User: The target is a bacterial NADPH-dependent FMN reductase.

Target sequence: MLARPFDKSGRKLSVVAISGSPSPASTTAMLADYALGQLPARSFHVRHIRLRDIDAAALLGARPDEAGLAEAIDSIEAADGIIVATPIYKAAYSGLLKAFLDVLPQFGLAGKTVLQLATGGSLAHVLALDYALRPVLQSMGARHIVQSTFVAAGQMQRSDAGLVLEQEAATLLNEAILHFRHSVMLAPTATLLGHPRPVRQHAAE

Starting nanobody, numbered sequentially along the chain: QLQLVESGGGLVQAGGSMRLSCAASRNTYFVRMGWHRQAPGKQRELVAKIRLRRINYADSVKGRFTISRDNTKNTVYLQMNSLKVEDTAVYYCAAYVSYEKRYYWGQGTQVTVSS

The two are predicted to dock like this:
Amino acid sequence: MLARPFDKSGRKLSVVAISGSPSPASTTAMLADYALGQLPARSFHVRHIRLRDIDAAALLGARPDEAGLAEAIDSIEAADGIIVATPIYKAAYSGLLKAFLDVLPQFGLAGKTVLQLATGGSLAHVLALDYALRPVLQSMGARHIVQSTFVAAGQMQRSDAGLVLEQEAATLLNEAILHFRHSVMLAPTATLLGHPRPVRQHAAE
Amino acid sequence: QLQLVESGGGLVQAGGSMRLSCAASRNTYFVRMGWHRQAPGKQRELVAKIRLRRINYADSVKGRFTISRDNTKNTVYLQMNSLKVEDTAVYYCAAYVSYEKRYYWGQGTQVTVSS
């Protein structure tokens, strides 16, 4: 018997995707939407935060209480799972993504499951997530960071029905999304899985 | 895009209780939901708001009104207890969607508190 997707109180789990592309025509943002679309609506509340839409002055630390940024921070605090999607720029995740991560509390990912997604022009940068981004996420207390997924620009096509992925890329990405989904669903009941410290500070149920 | 439908208003005696409901046409889990009211001759004022785990009340209703929600039904409630004549107003459900920088409003429901 598989476990139910939420506890006996009927609480759905929540997942927030953050996409770090500054581009309005972002395939990175579409990839985040693709990943969220794989999460059954009956089991998950989902939100996509496009970081380019947050006030730039607030992001650079001038106004962390700005309404849009404050609501984004609150959404991360409430989330059980986080999807982090970024273009690869200069062999690393985007500066826009780092600016957002910098305004979160030091342990703002405590107790959360994280999926890392990246897009770029060349598979030569496939390790950028594990070298550059994973240490940052781990330092913020992430309980579980699933396998990273890189999707090259040539493996993605826009269509009227949404993003279409080359078969090999879709297979790897869908496996990572399934692993992420399962890990989020197990975290409330699987106290021996994932990093136990720091303890999630969220008081909400 | 987002439609809000209030129900539950009507006439009630002072000291009584009433529950308002607001059904949303789509998922509002991450949306700031709230109740506002407009008494005759006054401007619309915030009564209560809820987003995720954060709840705020106007001072005039604190301790008497409770905002809550059922995320499986996309419905927000306002439980109003110890009602006063001053609570007489049209009550509006509101949703603020921050990434659109836009409020969505219901049509309003009349609450009349009689002495």
């Amino acid at each position: 018997m598989l476990a139910r997707p939420f506890d006996k109180s009927g609480r759905k789990l929540s997942v927030v995707a953050i996409s770090g592309s500054p581009s309005p025509a972002s395939t990175t943002a579409m990839l985040a939407d693709y990943a969220l679309g794989q999460l059954p609506a009956r089991s998950f509340h989902v939100r996509h935060i496009r970081l380019r839409d947050i006030d730039a002055a607030a992001l650079l630390g001038a106004r962390p209480d700005e309404a849009g940024l404050a609501e984004a921070i609150d959404s991360i605090e409430a989330a059980d799972g986080i999807i982090v999607a970024t273009p690869i720029y200069k062999a690393a995740y985007s500066g826009l993504l780092k600016a957002f991560l910098d305004v979160l509390p030091q342990f703002g990912l405590a107790g959360k499951t994280v999926l890392q997604l990246a897009t770029g022009g060349s598979l030569a940068h496939v390790l950028a997530l594990d070298y550059a981004l994973r240490p940052v996420l781990q330092s913020m207390g992430a309980r579980h960071i699933v396998q990273s997924t890189f999707v090259a620009a040539g493996q993605m096509q826009r269509s009227d029905a949404g993003l279409v992925l080359e078969q090999e890329a879709a297979t790897l990405l869908n496996e990572a999304i399934l692993h992420f989904r399962h890990s989020v669903m197990l975290a409330p009941t699987a106290t021996l899985l994932g990093h136990p410290r720091p303890v999630r500070q969220h008081a909400a149920e | 895009q987002l439609q809000l439908v209030e129900s539950g208003g009507g006439l009630v005696q002072a000291g009584g209780s009433m529950r308002l409901s607001c059904a949303a046409s789509r998922n509002t889990y991450f949306v700031r939901m709230g109740w506002h009211r407009q008494a005759p001759g006054k401007q619309r004022e915030l009564v209560a708001k809820i987003r995720l785990r954060r709840i705020n009340y106007a001072d005039s209703v604190k301790g008497r009104f409770t905002i809550s929600r059922d995320n499986t039904k996309n419905t927000v409630y306002l439980q109003m207890n110890s009602l006063k004549v001053e609570d007489t107003a049209v009550y509006y459900c509101a949703a603020y969607v921050s990434y659109e920088k836009r409020y969505y409003w219901g049509q309003g429901t009349q609450v009349t508190v009689s002495s």

Advisor: All structures and binding effects here are predictions from modelled interfaces, not measurements.

User: What happens in the first trial, with N27D and R54Q?

Advisor: Predicted binding is stronger. In the binder's CDR1, Asn27 only hydrogen-bonds to target His45. Asp27 keeps that bond, rests against the histidine and adds a salt bridge to target Lys12, which a neutral amide cannot form. In CDR2, Arg54 lies against target Asp74 and pairs with both Asp74 and Glu77, whereas Gln54 makes just a hydrogen bond to Asp74. The new charge pair may outweigh those lost, but this trial cannot separate the changes. Both carry forward into the parent, the best design so far.

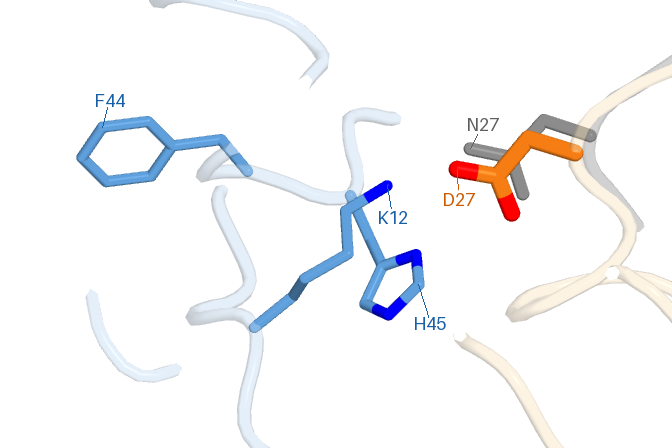
N27D is shown near target Lys12, Phe44 and His45, with the old side chain gray, the new one orange and target residues blue. In every panel, a dashed line is a polar contact in that particular model; some don't hold up in repeat predictions, and the text doesn't count them.

User: What does Y99E do?

Advisor: It is predicted to be beneficial. Tyr99, in the binder's CDR3, leans on target Arg47, and Glu99 replaces that contact with a salt bridge. A carboxylate probably complements the positive arginine better than an aromatic ring does. Elsewhere, binder Arg53 gains a salt bridge to target Glu77. Glu99 joins the parent.

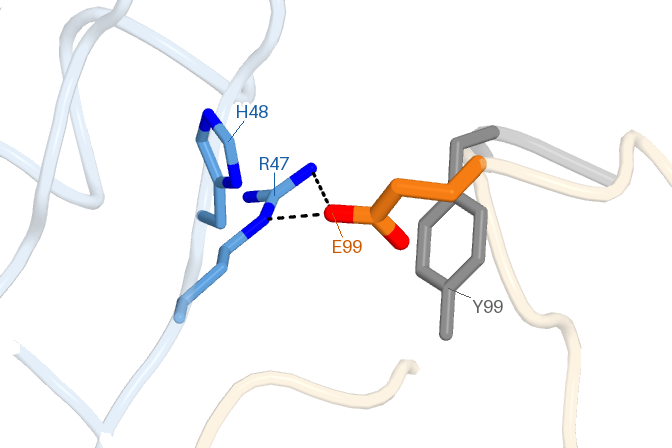
Y99E is shown beside target Arg47 and His48.

User: How about D27N with R53Y?

Advisor: Predicted binding is much weaker. Binder Asn27 keeps the hydrogen bond to target His45 but loses the packing there and the salt bridge to Lys12. In CDR2, Arg53 pairs with target Glu77 and touches Ala204, while Tyr53 lies against Ala78 and Ala203 instead. Binder Phe30 also loses contact with target Ser14. Each change removes a charge pair, so either could contribute. The parent stays as it is.

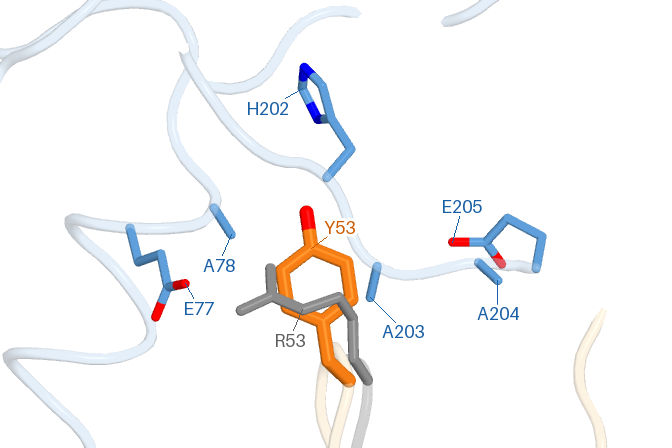
R53Y is shown with target Glu77, Ala78 and the stretch from His202 to Glu205.

User: What comes of R32K together with R51F?

Advisor: This pair strengthens predicted binding. In the parent, Arg32 of CDR1 has no stable partner, whereas Lys32 lies along target Glu71 and forms a salt bridge with it. In CDR2, Phe51 rests on the same glutamate, as Arg51 does before the change. Binder Tyr29 also gains a hydrogen bond to the backbone of target Glu205, and binder Arg53 now touches and hydrogen-bonds to target His202.

One reading is that Glu71 is well served by a lysine for its charge and a ring for its nonpolar stem, though neither change can take the credit alone. Both enter the parent.

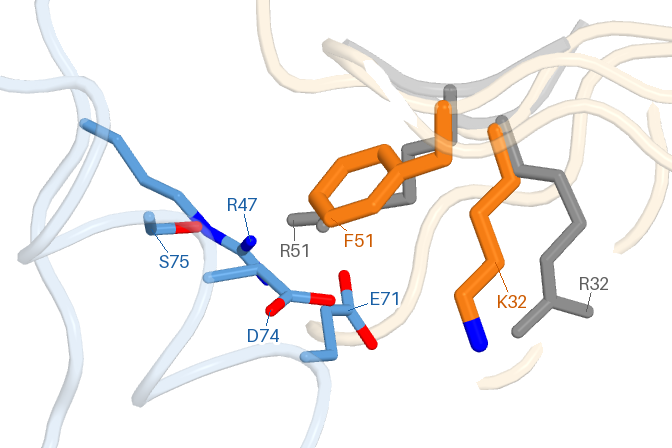
R51F and R32K are shown among target Arg47, Glu71, Asp74 and Ser75.

User: And F51N?

Advisor: The change is predicted to be deleterious. Binder Phe51 sits against target Glu71, but the smaller, polar Asn51 finds no lasting contact. Binder Lys32 loses its salt bridge to Glu71, Tyr29 loses its bond to target Glu205, and Leu52 shifts from target Asp74 to Ser75. The ring may therefore help position its neighbours as well as supply packing. The parent keeps Phe51.

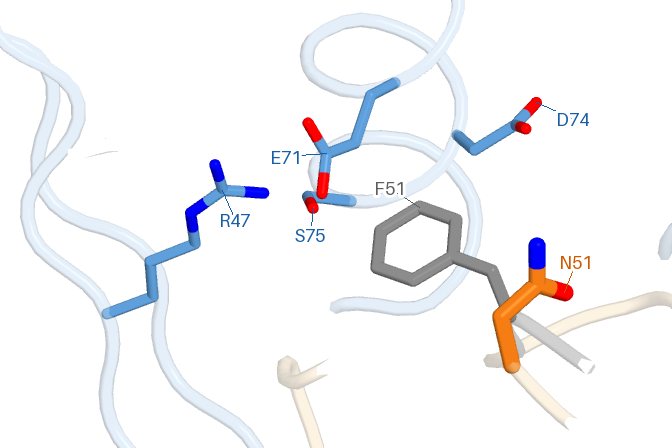
F51N is shown with target Arg47, Glu71, Asp74 and Ser75.

User: How do F30E and K32F fare?

Advisor: They are predicted to be strongly deleterious. In the parent, Phe30 of CDR1 nestles among target Ser14, Val16, His45, Val46 and Arg47 on the strands and Ser75 on a helix. The variant cannot be placed reliably, so its contacts are unknown. Burying a glutamate in that patch is probably costly, and binder Phe32 cannot reproduce the lysine's salt bridge to target Glu71. Neither change is kept.

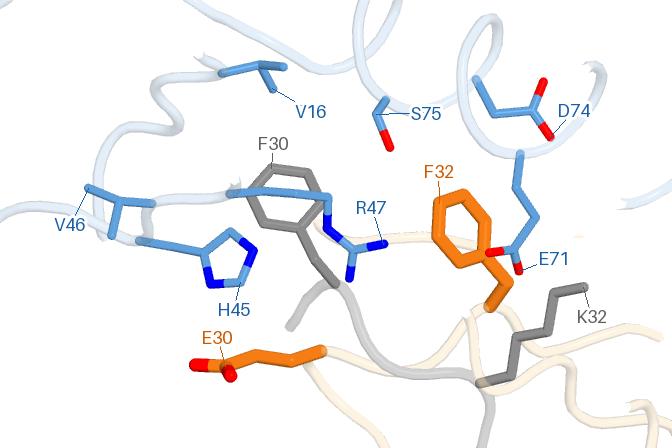
F30E and K32F are shown with target residues including Val16, His45, Arg47 and Glu71.

User: What about Y29P plus F51R?

Advisor: Binding is predicted to be far weaker. The parent's Tyr29, in CDR1, rests on target Ser14 and His45 and bonds to the Glu205 backbone, while its Phe51 covers target Glu71. No dependable binding mode emerges for the variant, so contacts cannot explain the loss. Proline lacks tyrosine's reach and hydroxyl and may distort the loop, and arginine puts a charge in place of a nonpolar ring. The parent is unchanged.

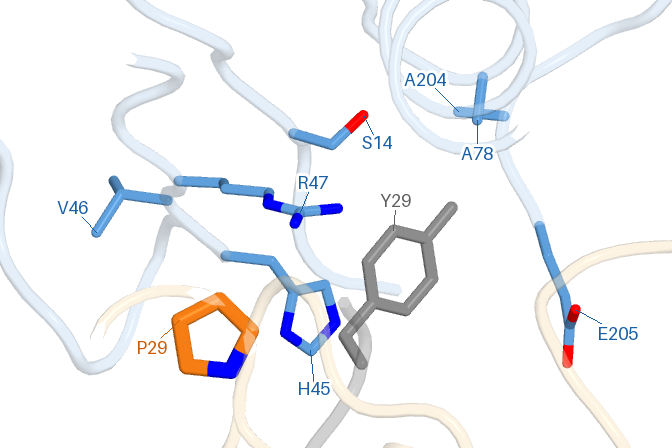
Y29P is laid onto the parent's pose, near target Ser14, His45 and Glu205.

User: What is the effect of F51M with R53H?

Advisor: Predicted binding weakens. Binder Met51 only grazes target Arg47, Glu71 and Ser75, and His53 does not maintain the arginine's hydrogen bond or packing with target His202. The binder also loses the Tyr29 bond to target Glu205 and the Lys32 packing on target Glu71. A flexible hydrophobic chain may be a poor substitute for the flat ring, and histidine may be too short, but their shares are unresolved. Both are dropped.

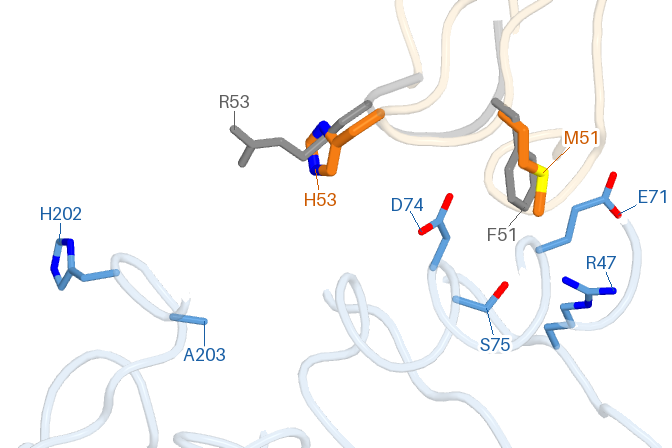
F51M and R53H are shown with target residues including Arg47, Glu71, Ser75 and His202.

User: Suppose D27N is combined with F51R?

Advisor: The prediction is much weaker binding. Binder Asn27 retains only its hydrogen bond to target His45. Arg51 still lies on target Glu71 and even adds a salt bridge to Asp74. However, binder Tyr29 loses its bond to target Glu205, and binder Phe30 and Lys32 no longer pack against target Ser14 and Glu71, respectively. A new salt bridge need not make up for contacts lost around it. The parent stands.

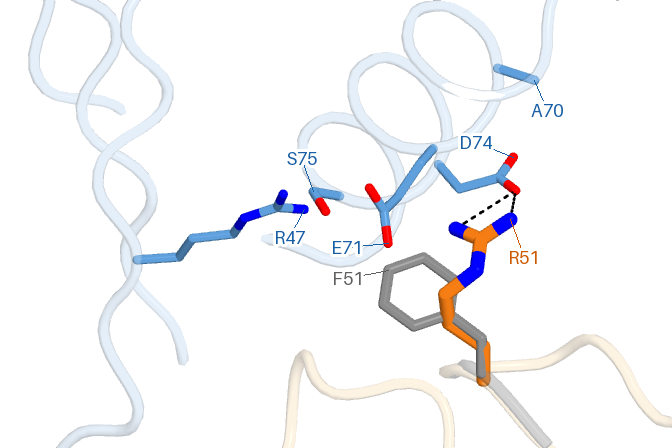
F51R is shown near target Arg47, Ala70, Glu71, Asp74 and Ser75.

User: What does F30V do by itself?

Advisor: It is predicted to be highly deleterious. The broad contact of binder Phe30 with the target's strands and Ser75 gives way to an uncertain placement of the whole nanobody. Valine is hydrophobic but short and branched, so hydrophobicity alone seems insufficient: the site probably needs the ring's size and shape. Phe30 stays.

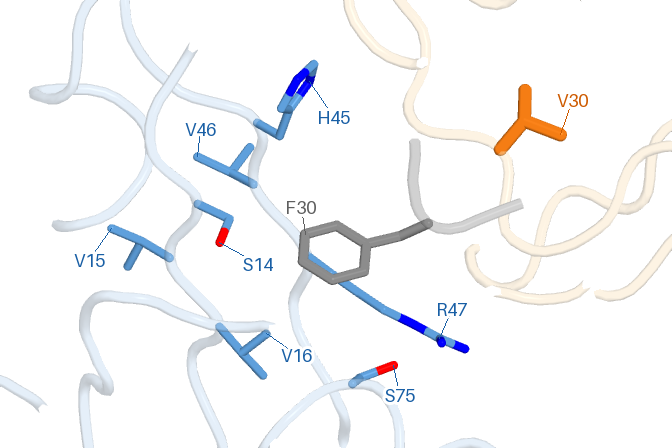
F30V is laid onto the parent's pose, among target Ser14 to Val16, His45 to Arg47, and Ser75.

User: And F30Q?

Advisor: Predicted binding falls sharply. With Gln30, the binder has no reliable pose from which to read contacts. Glutamine reaches farther than valine and lacks glutamate's charge, but its flexible, polar side chain is presumably a poor replacement for a ring against target Val16 and Val46. The change is not carried forward.

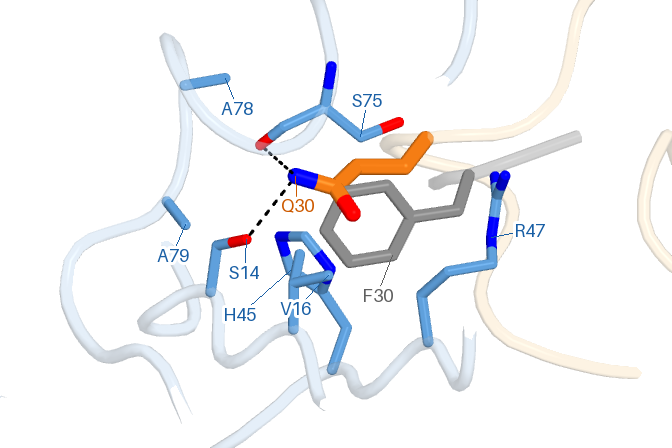
F30Q is shown with target residues including Ser14, Val16, His45 and Ser75.

User: How does F30V behave alongside E99Q?

Advisor: The combination is predicted to be strongly deleterious. It removes the binder's ring from the target's strands and the charge that pairs with target Arg47, and the resulting interface is too uncertain to describe. Since F30V alone already causes a large predicted loss, this trial says little about Gln99. The parent retains Phe30 and Glu99.

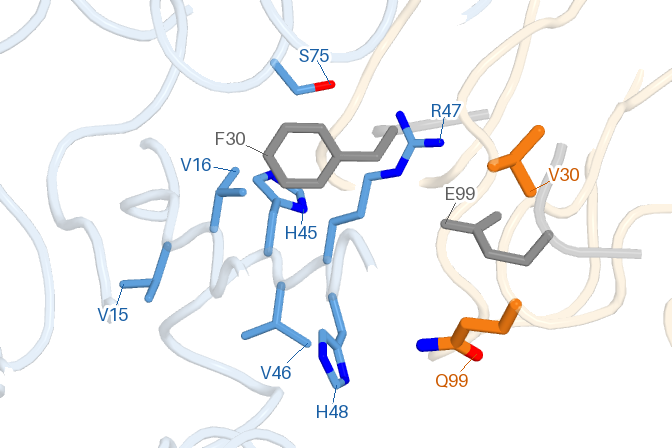
F30V and E99Q are laid onto the parent's pose, near target Val16, His45, Arg47 and His48.

User: What about D27N alone?

Advisor: Predicted binding is weaker. Binder Asn27 still hydrogen-bonds to target His45, but loses the packing there and the salt bridge to Lys12. Farther away, binder Lys32 loses its salt bridge to target Glu71, while Gln54 settles against target Asp74. Asparagine and aspartate are similar in size, which points to the charge as the useful feature. The larger losses when R53Y or F51R accompanies D27N suggest that those changes add costs, at least in that setting. Asp27 remains.

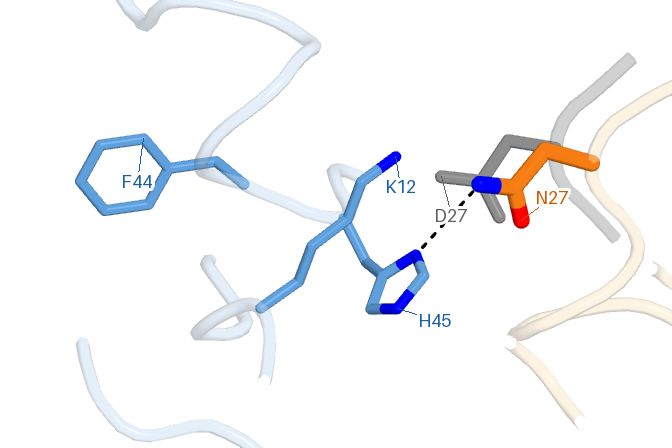
D27N is shown beside target Lys12, Phe44 and His45.

User: What happens with Y29W and F30Q?

Advisor: Much weaker binding is predicted. The parent's Tyr29 and Phe30 both lie against target Ser14 and His45, whereas the variant has no trustworthy placement. F30Q is enough for a large loss on its own, so all that can be said of Trp29 is that this bigger neighbouring ring does not rescue it. Neither change is adopted.

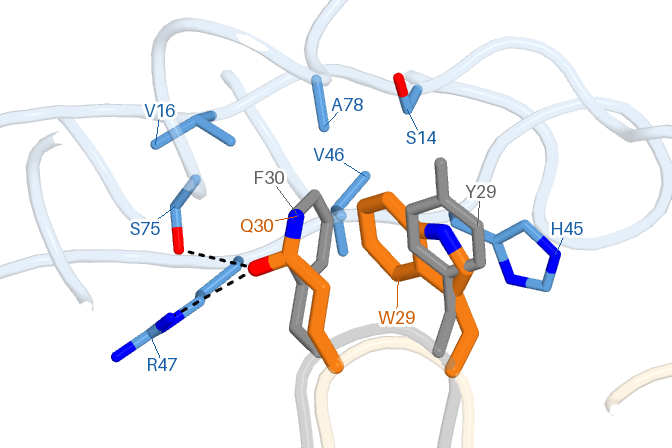
F30Q and Y29W are shown with target residues including Ser14, Val16, His45 and Arg47.

User: How does L52H turn out?

Advisor: It is predicted to be deleterious. Leu52, in the binder's CDR2, rests on Asp74 and Ala78 of a target helix, and His52 keeps only the Ala78 contact. Binder Gln54 gains packing on Asp74, but Arg53 lets go of target His202 and Tyr29 loses its bond to target Glu205. Leucine's aliphatic shape probably fits this helical surface better than a polar ring. The parent keeps Leu52.

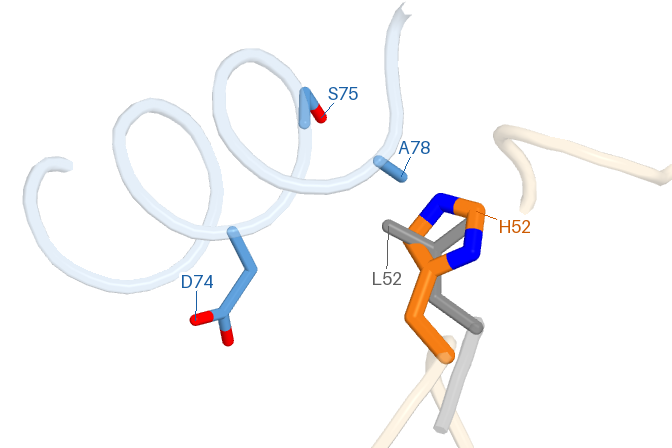
L52H is shown against target Asp74, Ser75 and Ala78.

User: What do D27T and K32S do together?

Advisor: They weaken predicted binding greatly. Binder Thr27 merely brushes target His45 and Ser32 scarcely reaches target Glu71, so the salt bridges to Lys12 and Glu71 disappear. The hydrogen bonds to target Glu205 and His202 go too, although binder Gln54 gains packing on target Asp74. Short, neutral side chains seem to lack the charge and reach these sites favor, though their separate costs are unknown. Both are set aside.

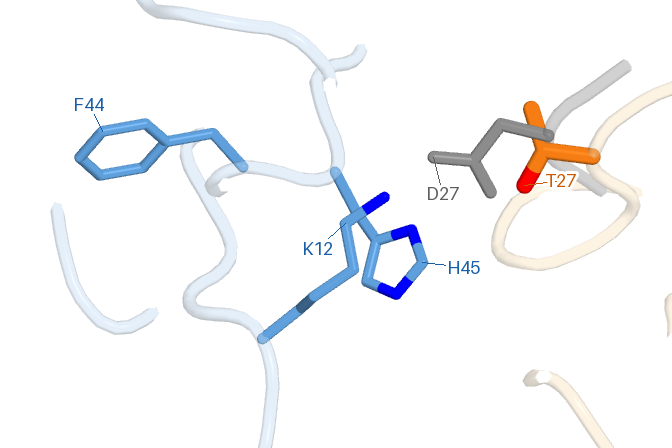
D27T is shown near target Lys12, Phe44 and His45.

User: And D27Y with F30L?

Advisor: Predicted binding is far weaker, and the variant's position on the target is unresolved. Binder Tyr27 cannot supply aspartate's charge to target Lys12, and Leu30 may cover the strands less fully than phenylalanine. Both ideas agree with the other variants at these positions, but neither change is tested alone. The parent is retained.

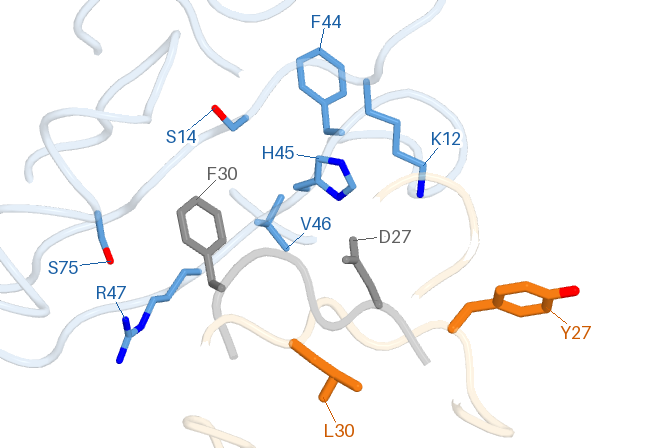
F30L and D27Y are laid onto the parent's pose, near target Lys12, Ser14, His45 and Arg47.

User: Which design ranks best overall?

Advisor: It is the variant from the fourth trial, carrying N27D, R32K, R51F, R54Q and Y99E. Its predicted binding is much stronger than the starting design's, and its interface is modelled with confidence.

Its sequence: QLQLVESGGGLVQAGGSMRLSCAASRDTYFVKMGWHRQAPGKQRELVAKIFLRQINYADSVKGRFTISRDNTKNTVYLQMNSLKVEDTAVYYCAAYVSEEKRYYWGQGTQVTVSS

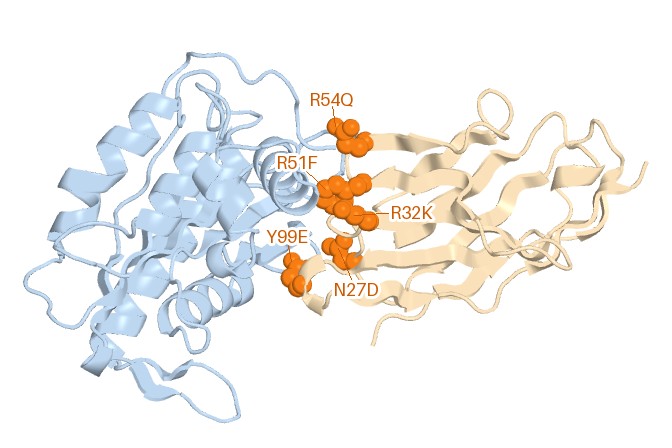
The whole final complex is shown with the target pale blue, the binder pale orange and the side chains that differ from the start as orange spheres.

User: What does this target want from a binder?

Advisor: The predictions favor an aromatic anchor supported by matched charges. The clearest preference is for binder Phe30 against the target's strands around Val16 and His45 to Arg47. Single changes also support acidic side chains at binder positions 27 and 99, facing target Lys12 and Arg47. Along the target helix, they support binder Phe51 against Glu71 and binder Leu52 against Asp74 and Ala78.

Binder Lys32 pairing with target Glu71, Tyr29 reaching target Glu205 and Arg53 meeting target His202 also belong to the favored interface, though they are varied only alongside other changes. Binder Ser98 hydrogen-bonds to target Glu71 but is never varied, and Gln54 has no separately shown benefit.

The predictions argue against smaller or polar replacements for the binder's Phe30, a neutral residue at 27, a small polar one at 51 and histidine at 52. They also favor judging each change across the whole interface, since a contact gained in one place can come with losses elsewhere.